# Antibody variants against a bacterial polyketide cyclase/dehydrase

Target, a bacterial polyketide cyclase/dehydrase: MTLSHISHTLPYSIERIWDTVTDLERFAWRSDIKEIKILDEHNFIEVTKNGTETHFHTIRLVAYNILEFDLNNESIEGHWIGSFRQQGHETLVDFTENVIAKKWFLKPLLAPYLKRQQKQYLKDLQHELERNSSI

Starting antibody Fv, with VH and VL each numbered sequentially: VH: QVQLKQSGPGLVAPSQSLSITCTVSGFFRMEYVVSWVRQPPGKGLEWLGVILNEEYRAYNSALKSRLTISKDNSKSQVFLKMNSLQSEDTARYYCASRLILLSHKHYWGQGTSVTVSA VL: DVLMTQSPLSLPVSLGDQASISCRSSQSLLDDNGDNDLEWYLQKPGQSPKLLIYKASNRKSGVPNRFSGSGSGTDFTLKISRVEAEDLGVYYCFQDAHEPLTFGGGTKLEIK

The predicted pose of the binder on its target:
């Protein structure tokens, strides 16, 4: 079991952040995603630009508060939890993943991989929010 | 299109070192691992080693003392160095990559023929 | 090291025949998730090896359905239901369940 956690305060409203993160149809701000296949209300598949398909199953979706998934693909399985809290003009985001590698050679790679993915996710999110602010 | 392009010398004198470079392109970001494999003339495939990250490398048990695999992420290059070459090291040397999260996406370099004169 | 033993070493066939290639490992290839970490490759003369089967039984995209892999644990089989000329070459099994990674010795599929 590999834990990866990132926490950051973003100078944007919780509404803008939540609407961006939860929109499965407008995902172009994600630099790593080629396609999102919506299966039903609680299930979707992210297809990366490298072709990895990860199934996400929604466990909790509490508007402006908690977003929680189970995730599974051929190489990993795990849990993703995002929490959001308004702090004045800013929003605290807190993302946590708990992931199990399905192959031995992934075990030494998984922690740095997850951290890089979390950092990139936040970078992409911040860039999208900045781009819309300058208009 | 993913491509692995190999460069390195084709003829090596005994007891000298071999260095082969594998240049990787076409992957989105650095989300792959690279293995090295060799094939002596008329014989089967022999796995040489893999680099997973800067802290973890694994090598063929019999060759471990003579092998070094390294990488330069800024140039998308992976390197094989093998010391103290003998005639038994004559082979075609391949680099091969796979995505860290997708086991069926395998890509191979063209191979580098290395001859060690007796 | 995990020893990968293939049989036969040479398999002469006529086109249209069924072919069966065996691979046995000295240790179980089941990983922590119950998947068999066994791959099958075909190498044609002058070419790099090409992946046919991963996780013992999954065909790579573009591999004809006349290829099938089966087995679990230590005993694995690759079958070709009707051999075509393009199937000729050397077949290798390969394990990545255990360090160091190891190939089988190869099985040459050739015309009788």
């Amino acid at each position: 079991m590999t834990l990866s956690h990132i926490s950051h305060t973003l100078p944007y409203s919780i509404e803008r952040i939540w609407d961006t993160v939860t929109d499965l149809e407008r995902f172009a701000w994600r630099s790593d995603i080629k396609e999102i296949k919506i299966l039903d209300e609680h299930n979707f598949i992210e297809v990366t630009k490298n072709g990895t398909e990860t199934h996400f199953h929604t466990i909790r979706l509490v508007a402006y508060n908690i977003l929680e998934f189970d995730l599974n693909n051929e190489s990993i399985e795990g849990h993703w939890i995002g929490s959001f809290r308004q702090q004045g003009h800013e929003t605290l985001v807190d993302f946590t993943e708990n992931v199990i590698a399905k192959k031995w050679f992934l075990k030494p790679l998984l922690a740095p991989y997850l951290k890089r993915q979390q950092k990139q996710y936040l970078k992409d999110l911040q860039h999208e929010l900045e781009r819309n602010s300058s208009i | 299109q993913v491509q692995l392009k190999q460069s390195g010398p084709g003829l090596v004198a005994p007891s000298q070192s071999l260095s082969i470079t594998c240049t990787v392109s076409g992957f989105f970001r650095m989300e792959y691992v690279v293995s090295w494999v060799r094939q002596p003339p008329g014989k089967g495939l022999e796995w040489l080693g893999v680099i997973l990250n800067e802290e973890y490398r694994a090598y063929n048990s019999a060759l471990k003392s003579r092998l070094t695999i390294s990488k330069d992420n800024s140039k998308s290059q992976v390197f094989l160095k093998m010391n103290s070459l003998q005639s038994e090291d004559t082979a075609r040397y391949y680099c091969a990559s796979r995505l860290i999260l997708l086991s069926h996406k395998h890509y191979w370099g063209q191979g580098t023929s290395v001859t060690v004169s007796a | 090291d995990v020893l990968m033993t293939q049989s036969p070493l040479s398999l002469p066939v006529s086109l249209g025949d069924q072919a069966s290639i065996s691979c046995r490992s000295s240790q179980s290839l089941l990983d922590d998730n119950g998947d068999n970490d066994l791959e099958w490759y075909l190498q044609k003369p002058g070419q790099s090896p090409k992946l046919l089967i991963y996780k013992a039984s999954n065909r790579k995209s573009g591999v004809p359905n006349r290829f099938s892999g089966s087995g679990s644990g230590t005993d694995f089989t690759l079958k070709i239901s009707r051999v075509e000329a393009e199937d000729l070459g050397v077949y290798y099994c390969f394990q990545d369940a255990h360090e160091p990674l190891t190939f089988g010795g190869g099985t040459k599929l050739e015309i009788k």

All structures and outcomes here are computed predictions, not measurements.

## VH glutamate 31 to tryptophan, VH serine 103 to asparagine

Q: Are these mutations predicted to let the binder engage the target more strongly?

A: No, less strongly. VH Trp31 rests against target Pro112, Tyr113 and Arg116 but gives up glutamate's hydrogen bonds to target Asn50 and Gln117. VH Asn103 keeps only the backbone bond of serine's two to target Glu74. The added bulk apparently fails to repay the lost polar contacts.

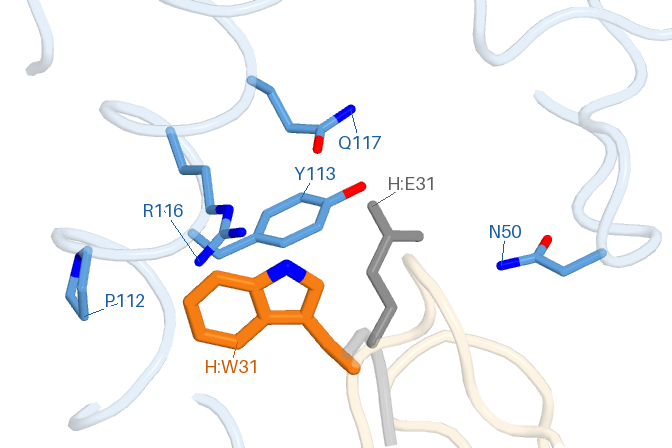
VH glutamate 31 to tryptophan near target Asn50, Tyr113 and Gln117, with the old side chain gray, the new orange and the target blue. Throughout, dashed lines are the polar contacts of just the one model drawn; the description keeps to bonds found in a majority of the models.

## VH phenylalanine 27 to tyrosine, VH isoleucine 100 to phenylalanine

Q: How would these mutations change predicted engagement?

A: They leave it about the same, so the baseline stands. Either ring at VH 27 only grazes target Asn50. VH Phe100 meets target Leu106, Leu109 and Tyr113 just as isoleucine does, suggesting this hydrophobic patch accepts either shape.

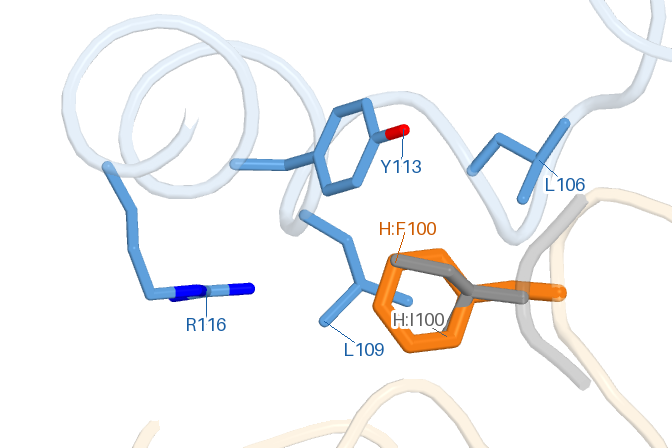
VH isoleucine 100 to phenylalanine beside target Leu106, Leu109 and Tyr113.

## VH glutamate 31 to glutamine, VH serine 103 to tyrosine

Q: Might this variant be a weaker binder in the prediction?

A: Yes, weaker. VH Gln31 has glutamate's length without its charge, and it loses the bonds to target Asn50 and Gln117. VH Tyr103 trades a side-chain bond to target Glu74 for packing against Glu74 and Lys103. Either mutation could be responsible.

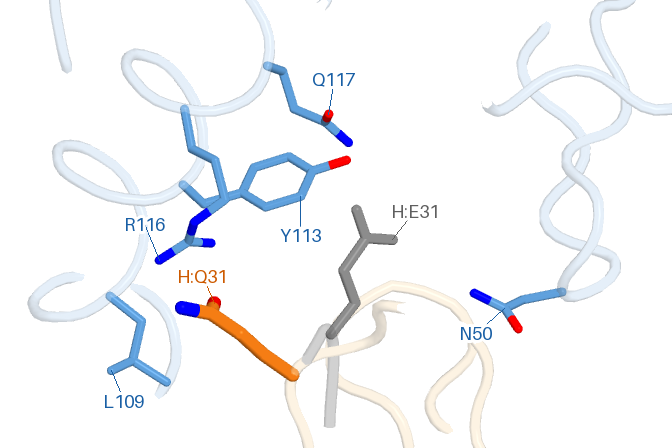
VH glutamate 31 to glutamine near target Asn50, Tyr113 and Gln117.

## VH glutamate 31 to histidine, VL asparagine 33 to tyrosine

Q: Is this variant worth pursuing for predicted binding?

A: No, it is predicted to bind far worse. VH His31 lies against target Tyr113 and Arg116 without glutamate's hydrogen bonds, and VH Phe28 loses its backbone bond to target Asn50. VL Tyr33 keeps contact with target Lys102 and adds Glu77, evidently without making up the loss.

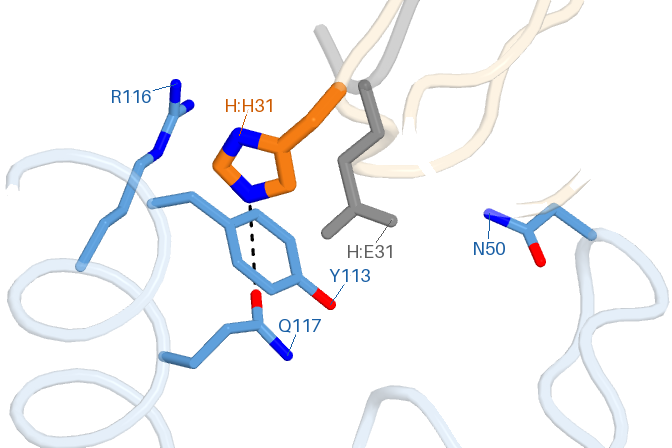
VH glutamate 31 to histidine near target Asn50, Tyr113 and Arg116.

## VH leucine 101 to glutamine, VH histidine 104 to tyrosine

Q: Do these mutations hurt or help modelled binding?

A: They hurt badly, leaving no reliable placement for the binder. In the baseline's CDR-H3, VH Leu101 nestles against target Thr52, Ser75 and Tyr113, while VH His104 hydrogen-bonds to target Glu74. A polar amide may suit leucine's niche poorly, though both residues change together.

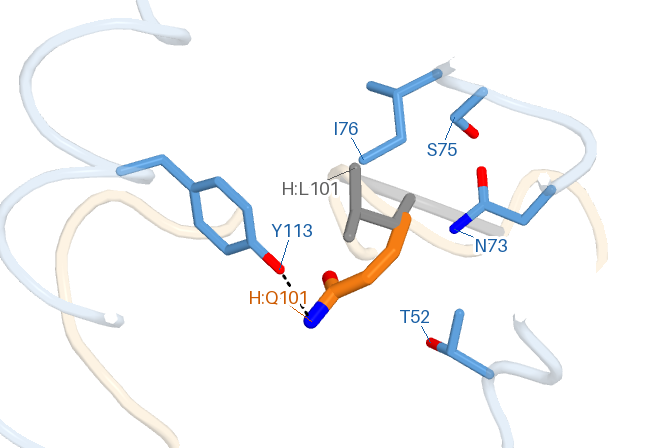
VH leucine 101 to glutamine by target Thr52, Ser75 and Tyr113.

## VH phenylalanine 28 to isoleucine, VH glutamate 31 to aspartate

Q: Will this variant engage the target more strongly in the model?

A: No, less strongly. VH Ile28 loses the ring's contacts with target Asp32 and Lys49, plus the backbone bond to Asn50. The shorter VH Asp31 forms a salt bridge with target Arg116 but misses Asn50 and Gln117. Keeping the charge is not enough in this pairing.

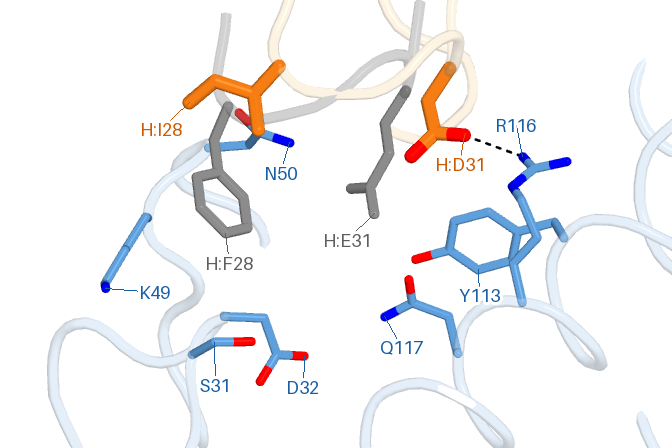
VH phenylalanine 28 to isoleucine and glutamate 31 to aspartate near target Asp32, Asn50 and Arg116.

## VL alanine 97 to leucine, VL leucine 101 to tryptophan

Q: What do these mutations do to predicted engagement?

A: They strengthen it greatly, and this variant becomes the baseline. In CDR-L3, VL Trp101 contacts both target Trp104 and Phe105, where leucine reaches only Trp104. VH Val33 and Ala58 also gain contact with this aromatic pair. VL 97 only brushes target Trp104 before and after, so the tryptophan's broad ring is the likelier contributor, though it is not tested alone.

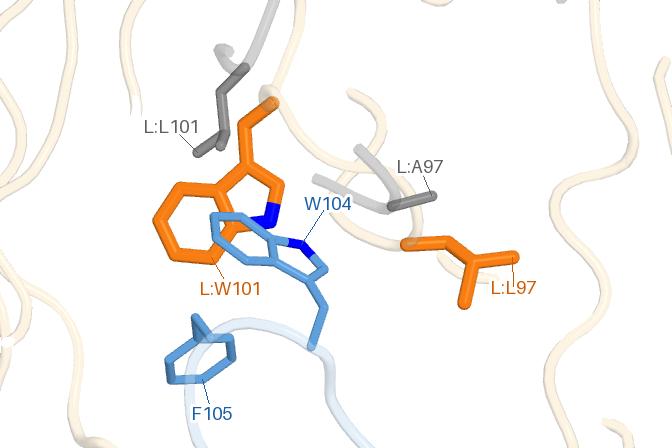
VL alanine 97 to leucine and leucine 101 to tryptophan beside target Trp104 and Phe105.

## VH leucine 101 to glutamine, VL aspartate 96 to phenylalanine

Q: Could you tell me whether this variant is predicted to be weaker?

A: Yes, much weaker. VH Gln101 keeps the backbone bond to target Ser75 and hydrogen-bonds to Tyr113, but loses leucine's packing with Thr52, Ser75 and Leu106. VL Phe96, like the aspartate, makes only glancing contact. A second setback with this glutamine suggests the niche prefers a hydrophobic side chain.

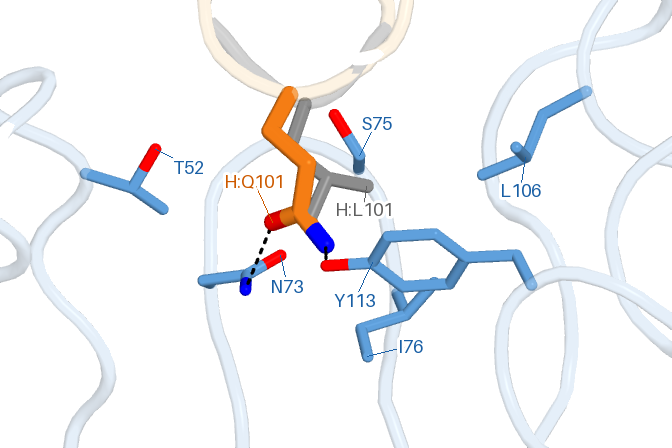
VH leucine 101 to glutamine among target Thr52, Ser75, Leu106 and Tyr113.

## VH arginine 29 to serine, VH serine 103 to leucine

Q: Do the predictions make this variant worth pursuing?

A: Not for binding, which is about unchanged, so the baseline stays. VH Ser29 gives up arginine's contacts with target Ser31 and Gln120. VH Leu103 exchanges both bonds to target Glu74 for packing against Lys103, Phe105 and Leu106. Those bonds seem replaceable, perhaps because hydrophobic contact compensates.

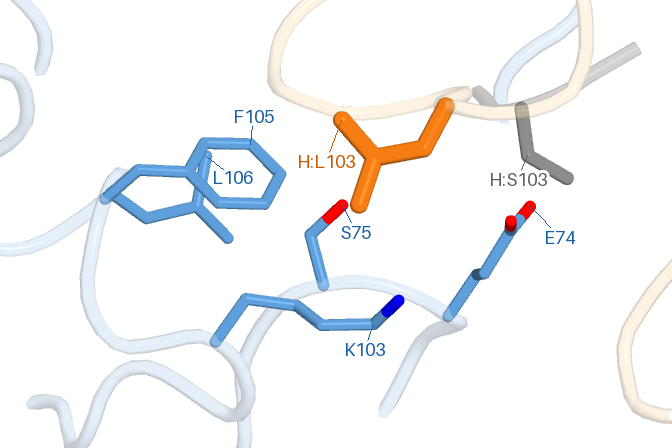
VH serine 103 to leucine near target Glu74, Lys103, Phe105 and Leu106.

## VH arginine 98 to phenylalanine, VH leucine 99 to isoleucine

Q: Is predicted binding hurt or helped?

A: It is hurt. VH 98 still meets target Phe105, and VH 99 still meets target Asn50, so their own contacts do not explain the result. Nearby, VH Ser103 loses a bond to target Glu74 and VH Ile100 shifts from target Leu106 to Leu109, hinting at a rearranged loop.

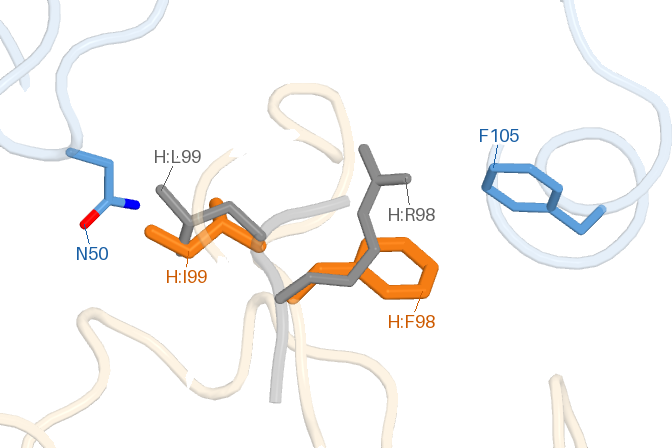
VH arginine 98 to phenylalanine and leucine 99 to isoleucine by target Asn50 and Phe105.

## VH leucine 102 to glutamine, VL glutamate 99 to glycine

Q: Is this variant expected to engage the target more strongly?

A: No, less strongly. VH Leu102 packs against target Gly51 and Thr52, while glutamine hydrogen-bonds to their backbone and packs only with Thr52. VL Gly99 has no side chain to replace glutamate's contact with target Trp104. Lost packing may outweigh the new bonds, which must compete with water.

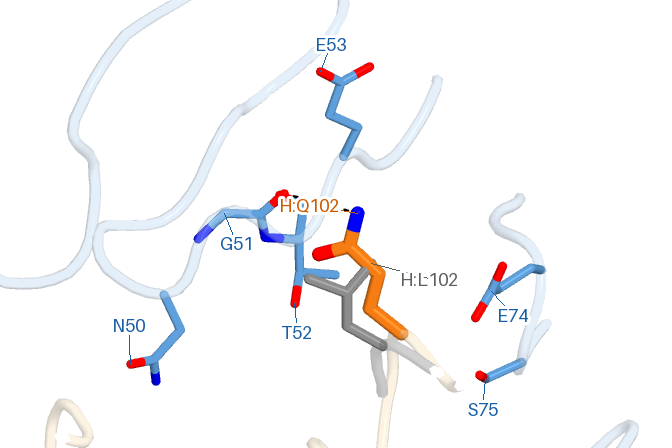
VH leucine 102 to glutamine beside target Gly51 and Thr52.

## VH lysine 105 to leucine, VL lysine 55 to histidine

Q: How does modelled engagement respond?

A: It weakens sharply. VH Leu105 cannot donate lysine's hydrogen bond to the backbone of target Asn50 and makes no lasting contact. VL His55, shorter and mostly uncharged, touches target Glu74 without lysine's salt bridge. Either loss could account for the drop.

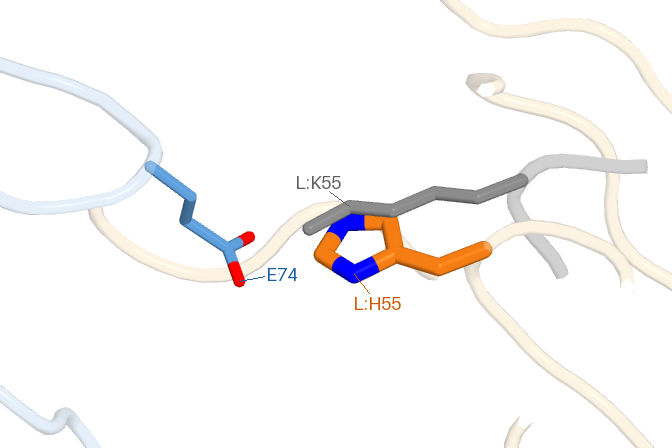
VL lysine 55 to histidine beside target Glu74.

## VH phenylalanine 28 to histidine, VH tyrosine 56 to asparagine

Q: Would this variant be a weaker binder, as predicted?

A: Not weaker but stronger, and it becomes the baseline. Phenylalanine at VH 28 lies against target Asp32 and Lys49, whereas histidine packs against and hydrogen-bonds to target Arg116. VH Met30 also gains contact with Arg116, and VH Glu31 forms a salt bridge to it while releasing target Asn50. VH Asn56 keeps tyrosine's contact with target Pro108. The gathering of CDR-H1 around Arg116 plausibly explains the gain, although neither mutation is isolated.

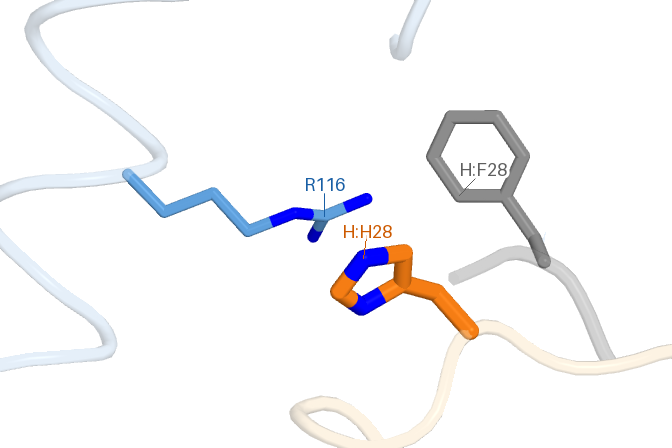
VH phenylalanine 28 to histidine beside target Arg116, with the old binder overlaid on the new pose.

## VL aspartate 37 to glutamine, VL histidine 98 to tyrosine

Q: Is this variant worth pursuing for modelled binding?

A: No, it is predicted to bind worse. VL Gln37 replaces aspartate's salt bridge to target Lys103 with a neutral hydrogen bond, and positively charged VH Arg98 now sits near that lysine. Either ring at VL 98 just skims target Trp104, making the lost negative charge the likelier cause.

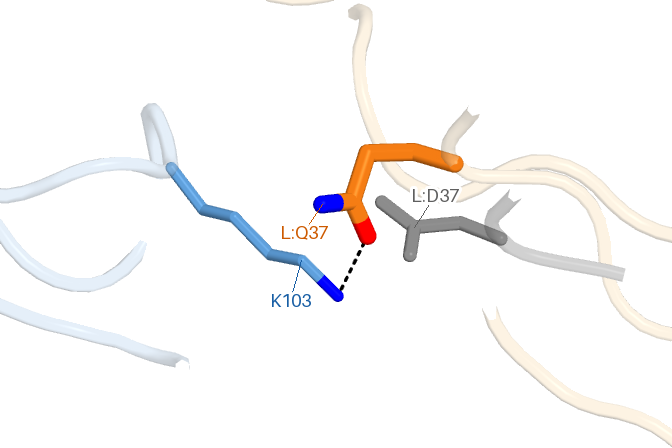
VL aspartate 37 to glutamine beside target Lys103.

## VH leucine 101 to glutamine, VH serine 103 to proline

Q: Do these mutations hurt or help predicted binding?

A: They hurt severely, and the model finds no dependable binding arrangement. Glutamine again replaces the leucine nestled against target Thr52, Ser75, Leu106 and Tyr113. Proline lacks serine's hydroxyl and backbone NH, so it cannot donate hydrogen bonds to target Glu74, and it may also distort the loop.

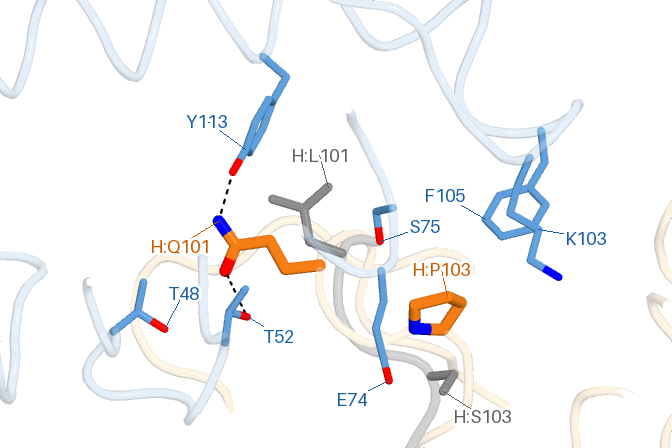
VH leucine 101 to glutamine and serine 103 to proline near target Thr52, Glu74 and Tyr113.

## What this target wants

The best design carries VH His28, VH Asn56, VL Leu97 and VL Trp101, and is predicted to bind far better than the start.

Its sequence: VH: QVQLKQSGPGLVAPSQSLSITCTVSGFHRMEYVVSWVRQPPGKGLEWLGVILNEENRAYNSALKSRLTISKDNSKSQVFLKMNSLQSEDTARYYCASRLILLSHKHYWGQGTSVTVSA VL: DVLMTQSPLSLPVSLGDQASISCRSSQSLLDDNGDNDLEWYLQKPGQSPKLLIYKASNRKSGVPNRFSGSGSGTDFTLKISRVEAEDLGVYYCFQDLHEPWTFGGGTKLEIK

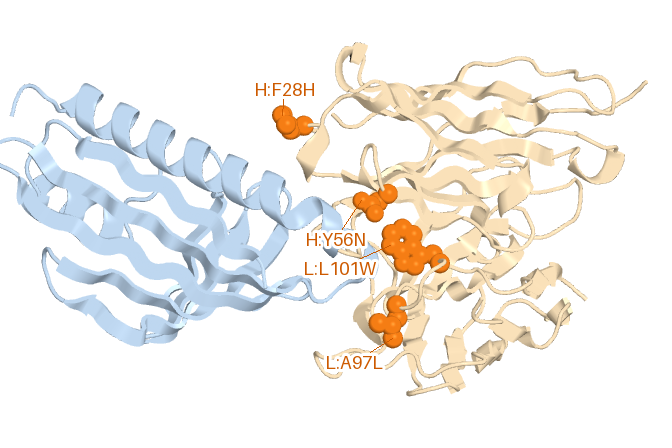
The final complex, with the target pale blue, the binder pale orange and side chains that differ from the start as orange spheres.

With the caveat that every mutation comes paired with another, the predictions favor a hydrophobic core: a large aromatic at VL 101 against target Trp104 and Phe105, isoleucine or phenylalanine at VH 100 near target Leu106 and Tyr113, and leucines at VH 101 and 102 against target Thr52.

Around that core, they favor complementary polar partners: VH His28 and Glu31 for target Arg116, VL Asp37 for target Lys103, VL Lys55 for target Glu74, and VH Lys105 for the backbone of target Asn50.

They argue against replacing VH Glu31, removing those other charges or stripping side chains from around target Trp104. Above all, they disfavor glutamine at VH 101, since every variant carrying it fares far worse than its baseline.